A phenylalanine in a loop of the target, touched by several strands of the starting binder, marks this largely hydrophobic site. The target is a DUF4304 domain-containing protein from an unclassified Devosia, possibly one domain of it, and the binder is a 65-residue minibinder. All structures are modeled, and every effect on binding is a prediction, not a measurement.

Target sequence: MSANPPASLRERVVRMLHREIDAILAPAGYVQAGGRWSRTTAFARTWVEIQRSSSGLACYLNLGRLQRLLNWEWVPPGTYFSGWRIGDFADSTAEHNSLDALAYDQLDGDSPLRAKVMALLSERALPFLKASHTPFGYRMLPPRLAALREARP

Starting binder: MLQLIVTFDMGPDEPDEVAIITSDDDDNFTIELNGEPISDDDFTKRLNELLAAGVKPSPLVRDID

Predicted structure:
């Protein structure tokens, strides 16, 4: 029987993702609540979140940042929010697109896709999130998006 | 080097609180609150208390290089 995207596959994959993401983020001071890992400092609130697709066949790995301090207004939720997906830390548009919807049947077992996601999280996204927790880190974008901004006339 | 100077207007009956955050080119930084060194964690706690009390920060950026 081939792997089936029913609840048992999804539960197994999500459990693996929780364990592996926590291993990367907890040492950096992130606190897990459900499918979200968050960190709040004077300069920012950042988080990483597993969002399940409505189809039940895939998930997304979302990253967010709320700016603090250099915004002189009170910062309510959803104001000054910046959001990304893990594919925004990839090197190319093709790689980015392959990392948007993460199918559970492609994440199960000894998964190259899951290994790639975890490598991007640890090697690219986490340094970006750490920089967001500095006084002037609000100016950073994921590298591919920074390149696109520089290319605009 | 950049400084972020944050003034907290405590109202007419209390002295303002002032944070001075100094950052080098490698994003290493230090924080002083009211003239005294303070850790990031302790400053975060104090900031959260001030925001909960309705105190609005007034930031100013200064280049000291």
């Amino acid at each position: 029987m081939s792997a089936n995207p029913p609840a048992s596959l999804r539960e197994r994959v999500v459990r693996m993702l929780h364990r592996e993401i926590d291993a990367i983020l907890a040492p950096a001071g992130y606190v897990q609540a459900g499918g979200r890992w968050s960190r709040t400092t004077a300069f920012a609130r950042t988080w990483v979140e597993i969002q399940r697709s409505s189809s039940g066949l895939a998930c997304y790995l979302n990253l967010g940042r709320l700016q603090r301090l250099l915004n002189w207004e009170w910062v309510p939720p959803g104001t000054y929010f910046s959001g990304w997906r893990i594919g925004d830390f990839a090197d190319s548009t093709a790689e980015h697109n392959s990392l948007d919807a993460l199918a559970y049947d492609q994440l199960d077992g000894d998964s190259p896709l899951r290994a790639k996601v975890m490598a991007l999280l640890s090697e690219r996204a986490l340094p970006f999130l750490k920089a967001s927790h500095t006084p002037f880190g609000y100016r950073m974008l994921p590298p591919r998006l920074a390149a696109l901004r520089e290319a605009r006339p | 080097m950049l400084q972020l100077i944050v003034t907290f207007d405590m109202g007419p009956d209390e002295p303002d609180e002032v944070a001075i955050i100094t950052s080098d080119d490698d994003d290493n930084f230090t924080i002083e609150l009211n003239g005294e060194p303070i850790s990031d964690d302790d400053f975060t706690k104090r900031l959260n208390e001030l925001l909960a009390a309705g105190v609005k920060p007034s930031p100013l950026v200064r280049d000291i290089d």

The first mutant changes binder isoleucine 31, which rests against target Phe43, to asparagine. It is predicted to perform worse than the starting design. No reliable pose emerges, perhaps because a polar amide is a poor partner for the aromatic ring.

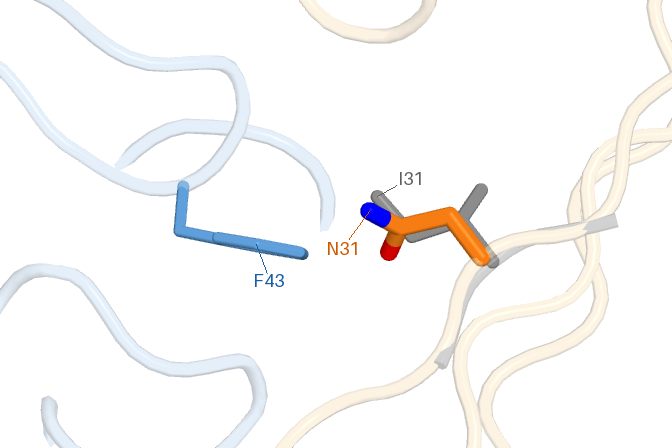
Isoleucine 31 to asparagine, overlaid on the earlier pose near target Phe43, with the old side chain gray, the new one orange and target residues blue. In every panel, a dashed line is a polar contact in that particular model; some don't hold up in repeat predictions, and the text doesn't count them.

Binder valine 61, in strand 4 against target Phe136, becomes isoleucine. The computed affinity roughly equals that of the starting design, which is retained. Ile61 also reaches target Leu70, without evident benefit.

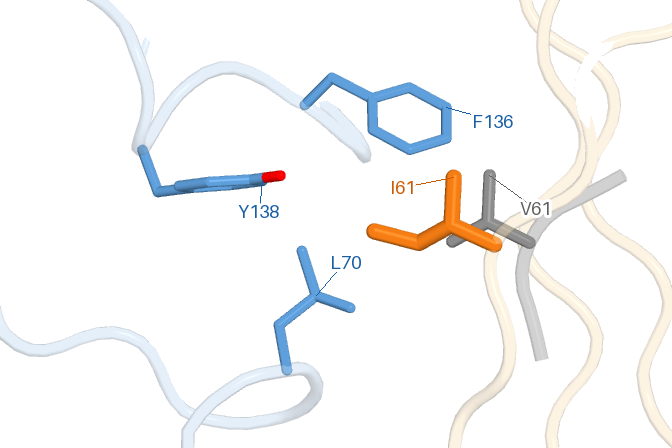
Valine 61 to isoleucine, with target Leu70, Phe136 and Tyr138.

In strand 2, binder isoleucine 21 touches target Phe43 and Pro135. After its substitution to leucine, the binder is expected to lose affinity. The pose becomes uncertain, suggesting that side-chain shape matters here as well as hydrophobicity.

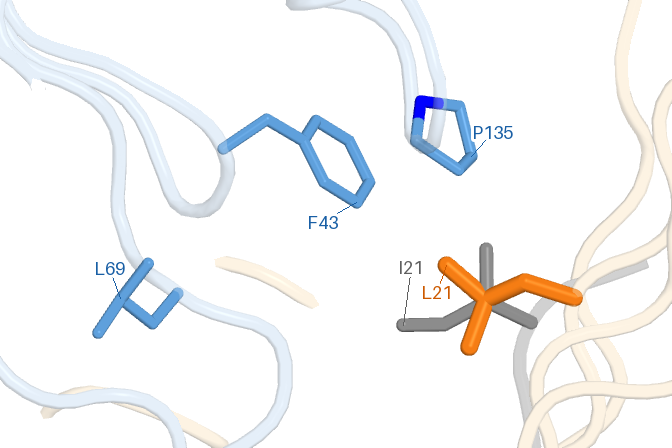
Isoleucine 21 to leucine, with target Phe43, Leu69 and Pro135.

The next mutant combines binder phenylalanine 29 to threonine with asparagine 48 to valine. The former lies against target Phe43, Thr134 and Pro135, and the latter hydrogen-bonds to target Arg68. Given both, the model expects diminished binding. There is no dependable pose, and either the lost ring or the lost hydrogen bond could be responsible.

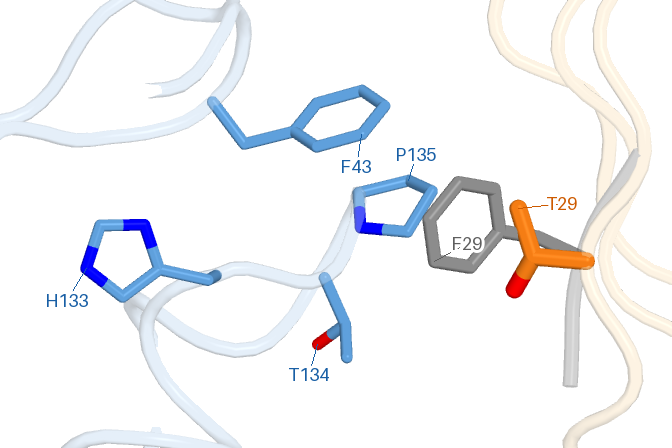
Phenylalanine 29 to threonine, overlaid on the earlier pose, with target Phe43, His133, Thr134 and Pro135.

Binder aspartate 40, which only grazes target Thr41, Ala42 and Phe43, becomes valine, while proline 57, marginally in contact with target Leu69 and Trp72, becomes tyrosine. The prediction flags a possible affinity gain, and this mutant becomes the best design so far. Val40 meets target Thr41, Tyr57 lies against Leu69 and hydrogen-bonds to its backbone, and binder Pro59 gains contact with target Trp74. Both substitutions plausibly fill loose margins, but their contributions cannot be separated.

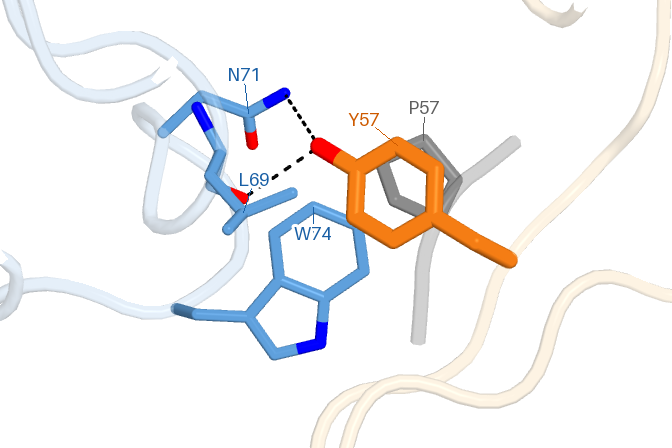
Proline 57 to tyrosine, with target Leu69, Asn71 and Trp74.

Binder isoleucine 21 to lysine is paired with phenylalanine 29 to glutamine, at positions that share target Phe43 and Pro135. As a result, predicted affinity decreases sharply. No credible pose is found, probably because charged and polar groups suit this nonpolar patch poorly.

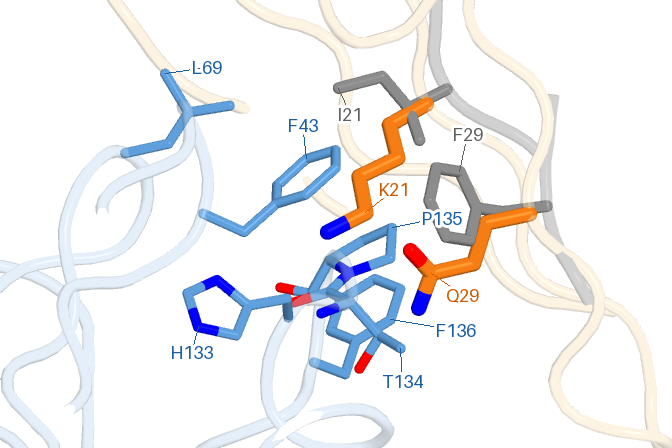
Isoleucine 21 to lysine and phenylalanine 29 to glutamine, overlaid on the earlier pose, with target Phe43, Leu69 and His133 through Phe136.

Binder proline 59, now against target Trp74, becomes arginine. This mutant is predicted to perform on par with the best design so far and is not kept. Arg59 contacts target Leu70 and Asn71 and hydrogen-bonds to the Leu69 backbone. Binder Tyr57 loses its own bond to that backbone and binder Val6 loses contact with Leu69, so the changes may cancel.

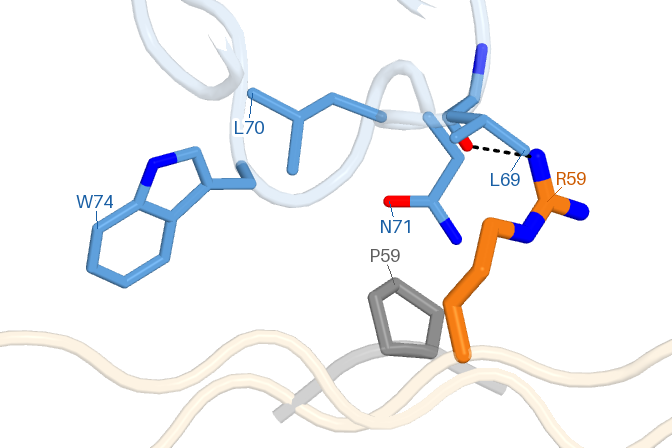
Proline 59 to arginine, with target Leu69, Leu70, Asn71 and Trp74.

Binder leucine 51, which scarcely reaches target Arg68, becomes isoleucine, and valine 61, on target Phe136, becomes threonine. The modeled affinity trails that of the best design so far by a wide margin. The pose is unresolved. A hydroxyl beside Phe136 or a β-branched residue in the binder's helix could each be costly.

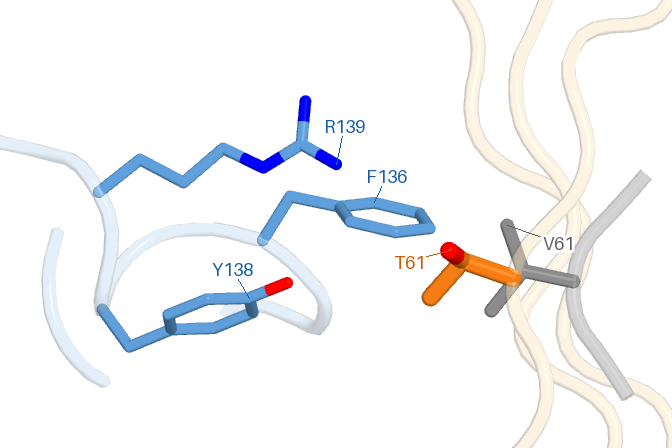
Valine 61 to threonine, with target Phe136, Tyr138 and Arg139.

Binder phenylalanine 29, spanning target Phe43, Thr134 and Pro135, is changed alone to methionine. After this substitution, the binder is expected to show a large loss in affinity. No trustworthy pose remains, which suggests that a flexible hydrophobic chain cannot replace the flat, rigid ring.

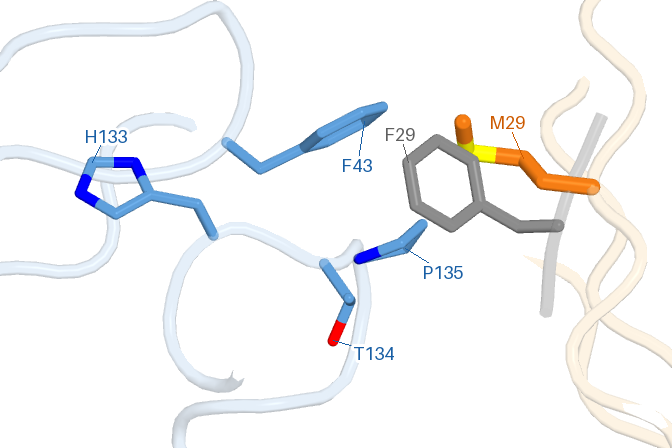
Phenylalanine 29 to methionine, with target Phe43, His133, Thr134 and Pro135.

In the helix, binder asparagine 48, hydrogen-bonded to target Arg68, becomes aspartate. Given this substitution, the model expects improved binding, and Asp48 is carried forward. It forms a salt bridge with Arg68, and adding a complementary charge with almost no change in shape likely explains the gain.

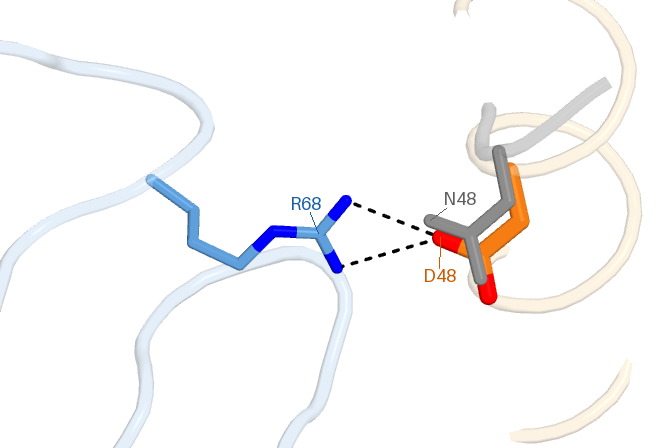
Asparagine 48 to aspartate, with target Arg68.

Binder leucine 2, in strand 1 against target Phe136, becomes lysine. The prediction flags a possible large gain in affinity, making this the best design so far. Lys2 still lies on Phe136, as its long aliphatic stem allows, but brings a positive charge near target Arg139. That should be unfavorable, and the contacts do not explain the improvement.

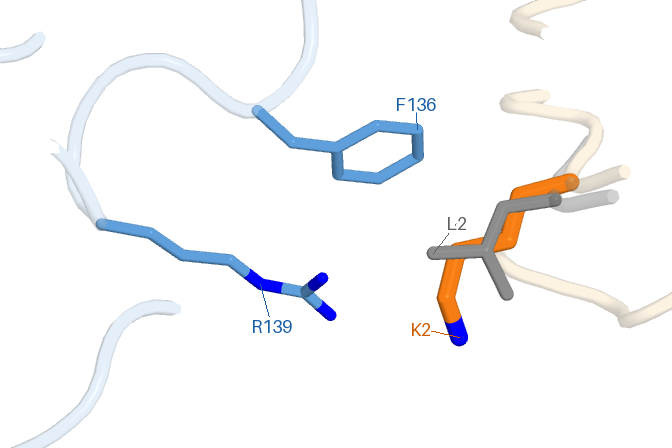
Leucine 2 to lysine, with target Phe136 and Arg139.

Binder valine 6, which touches target Leu69, becomes isoleucine. Predicted affinity holds, and valine is retained. Ile6 keeps the same partner, so the extra carbon seems merely tolerated. Binder Asp27 gains a salt bridge with target Arg139 and Lys2 no longer sits close to that charge, with no net benefit.

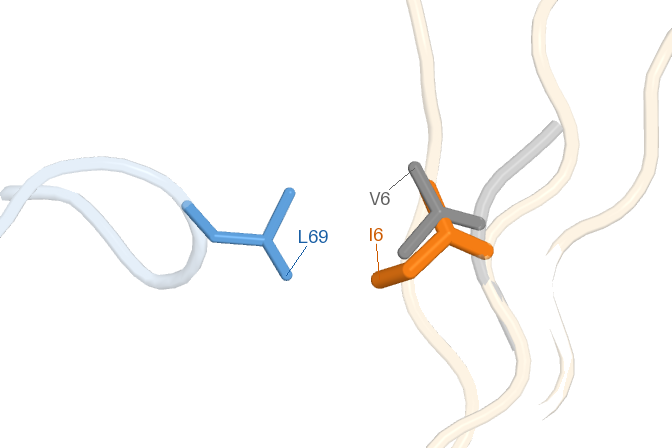
Valine 6 to isoleucine, with target Leu69.

Binder lysine 2, on target Phe136 and near Arg139, returns to leucine, while valine 6, on target Leu69, becomes arginine. This mutant is predicted to perform far worse than the best design so far. It has no reliable pose. The reversion presumably surrenders the earlier gain, and since Leu2 previously allowed a defined pose, a bulky charge beside Leu69 may add to the damage.

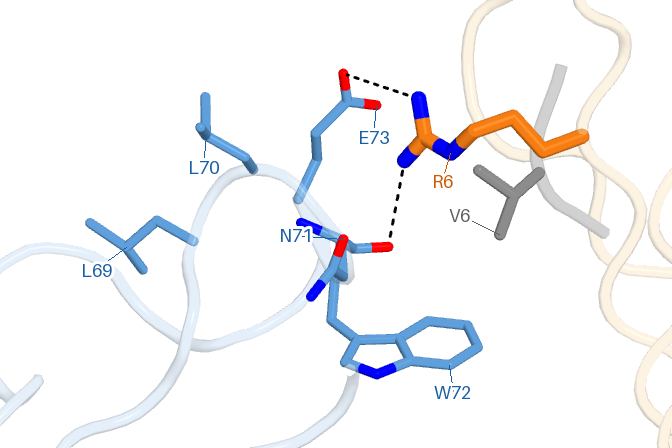
Valine 6 to arginine, with target Leu69, Leu70, Asn71, Trp72 and Glu73.

The binder's own phenylalanine 43, in the helix against target Ala42 and Leu69, becomes tryptophan. The computed affinity falls far below that of the best design so far. Trp43 keeps only Ala42, binder Val6 loses Leu69, and binder Val40 loses target Thr41 and Phe43. The larger ring probably disrupts the fit, and new contacts from binder Asp27 to target Thr134 and Arg139 do not compensate.

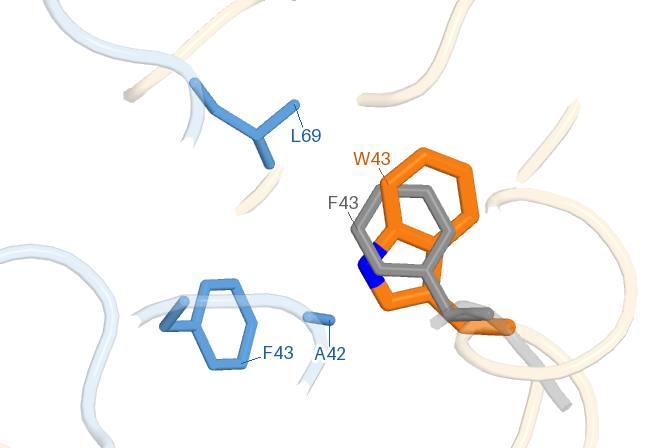
Binder phenylalanine 43 to tryptophan, with target Ala42, Phe43 and Leu69.

Binder threonine 44 touches target Thr41 and hydrogen-bonds to the Ala42 backbone. After its substitution to aspartate, the binder is expected to lose much of its affinity. Asp44 preserves both interactions, although binder Val40 again loses its target contacts. The cost may come from partly burying a charge against an uncharged stretch of the target.

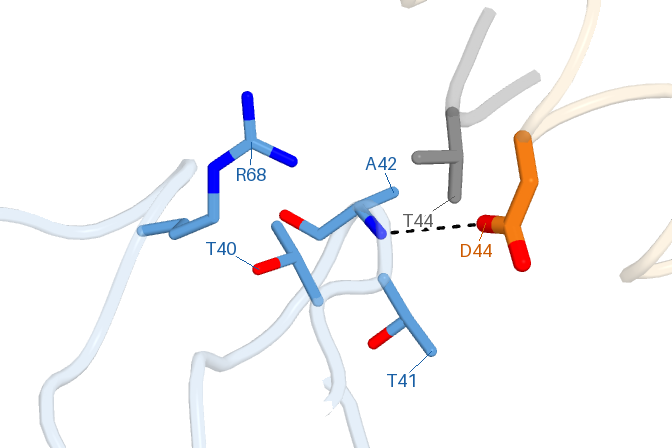
Threonine 44 to aspartate, with target Thr40, Thr41, Ala42 and Arg68.

The same threonine 44 becomes glutamate, together with binder tyrosine 57 to phenylalanine. In the best design so far, Tyr57 rests on target Leu69 and hydrogen-bonds to the backbone of Arg68 and Leu69. Given both substitutions, the model expects greatly diminished binding. Glu44 touches target Thr41 and Ala42 and Phe57 stays on Leu69, but neither keeps its backbone hydrogen bonding, and Val40 disengages. Either loss could matter, as could the acidic side chain.

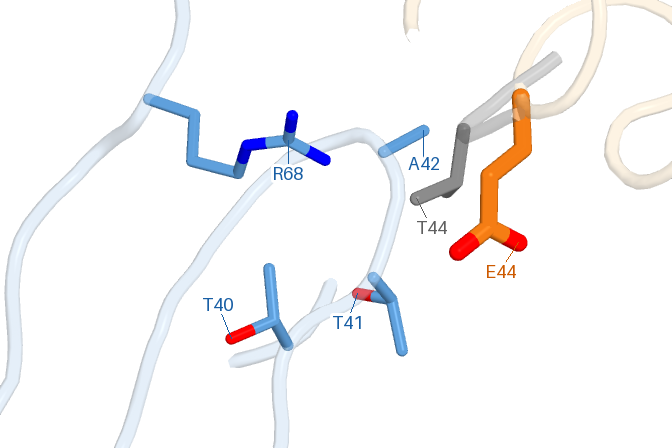
Threonine 44 to glutamate, with target Thr40, Thr41, Ala42 and Arg68.

Binder tyrosine 57, with those same contacts, becomes valine, and valine 61, on target Phe136, becomes proline. The prediction flags a possible affinity loss. Val57 hardly reaches target Leu69, whereas Pro61 touches target Leu70, Trp74 and Phe136. Losing the tyrosine's ring and hydrogen bonds is a plausible cause, though proline may also strain the strand.

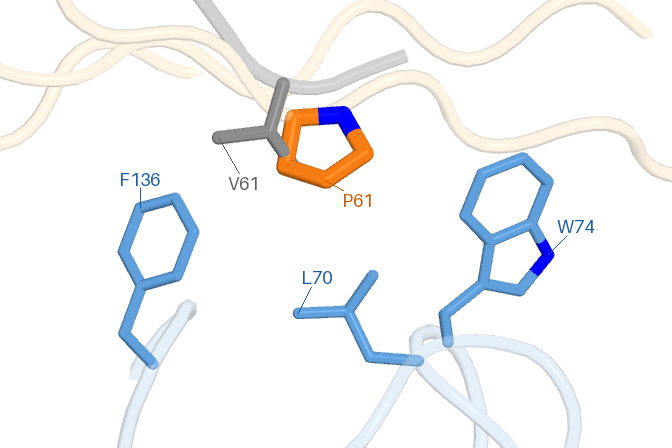
Valine 61 to proline, with target Leu70, Trp74 and Phe136.

Binder leucine 4, against target Leu70, and aspartate 48, paired with target Arg68, both become isoleucine. As a result, predicted affinity decreases steeply. The binder shifts, with Ile4 meeting target Trp72 and Phe136, Ile48 finding no stable partner, and binder Val6 and Phe43 moving from target Leu69 to Leu70. Either the lost salt bridge or the altered branching at position 4 may unseat it.

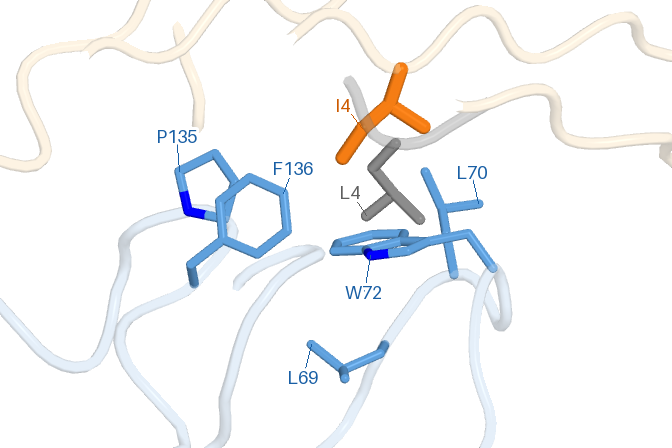
Leucine 4 to isoleucine, with target Leu69, Leu70, Trp72, Pro135 and Phe136.

The best design overall carries leucine 2 to lysine, aspartate 40 to valine, asparagine 48 to aspartate and proline 57 to tyrosine. It has a confidently modeled interface and is predicted to bind far better than the starting design.

Final binder: MKQLIVTFDMGPDEPDEVAIITSDDDDNFTIELNGEPISVDDFTKRLDELLAAGVKYSPLVRDID

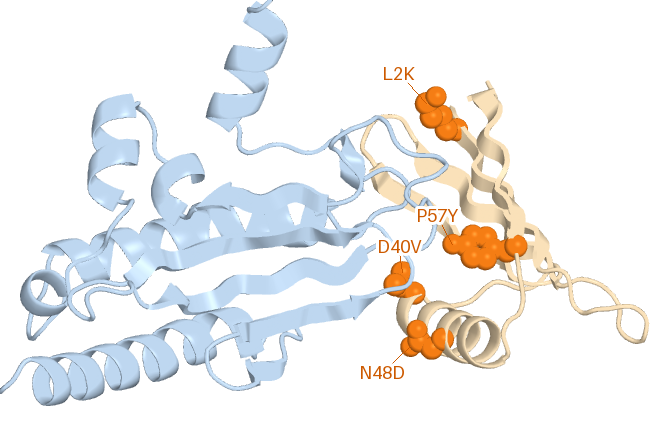
The final complex, with the target pale blue, the binder pale orange and the side chains that differ from the start as orange spheres.

The predictions favor a closely fitted hydrophobic face on the binder. Target Phe43 and the loop around Pro135 are best met by Phe29, flanked by Ile21 and Ile31. Target Ala42, Leu69 and Leu70 are covered by binder Leu4, Val6, Phe43 and Leu47, and valine and isoleucine serve equally at positions 6 and 61. Around this face, the models prefer a small, neutral Thr44 bonded to the target backbone, an aspartate at 48 facing target Arg68, and Val40 with Tyr57, supported only as a pair. Lysine is strongly favored over leucine at position 2, beside target Phe136, for reasons that remain unclear.

The predictions argue against polar or charged residues in the hydrophobic face, an acid at position 44, and substitutions that remove the Arg68 salt bridge or the tyrosine's hydrogen bonds, although those losses occur only in double mutants. Even conservative changes of shape, namely leucine at 21, methionine at 29 and tryptophan at 43, are predicted to weaken binding.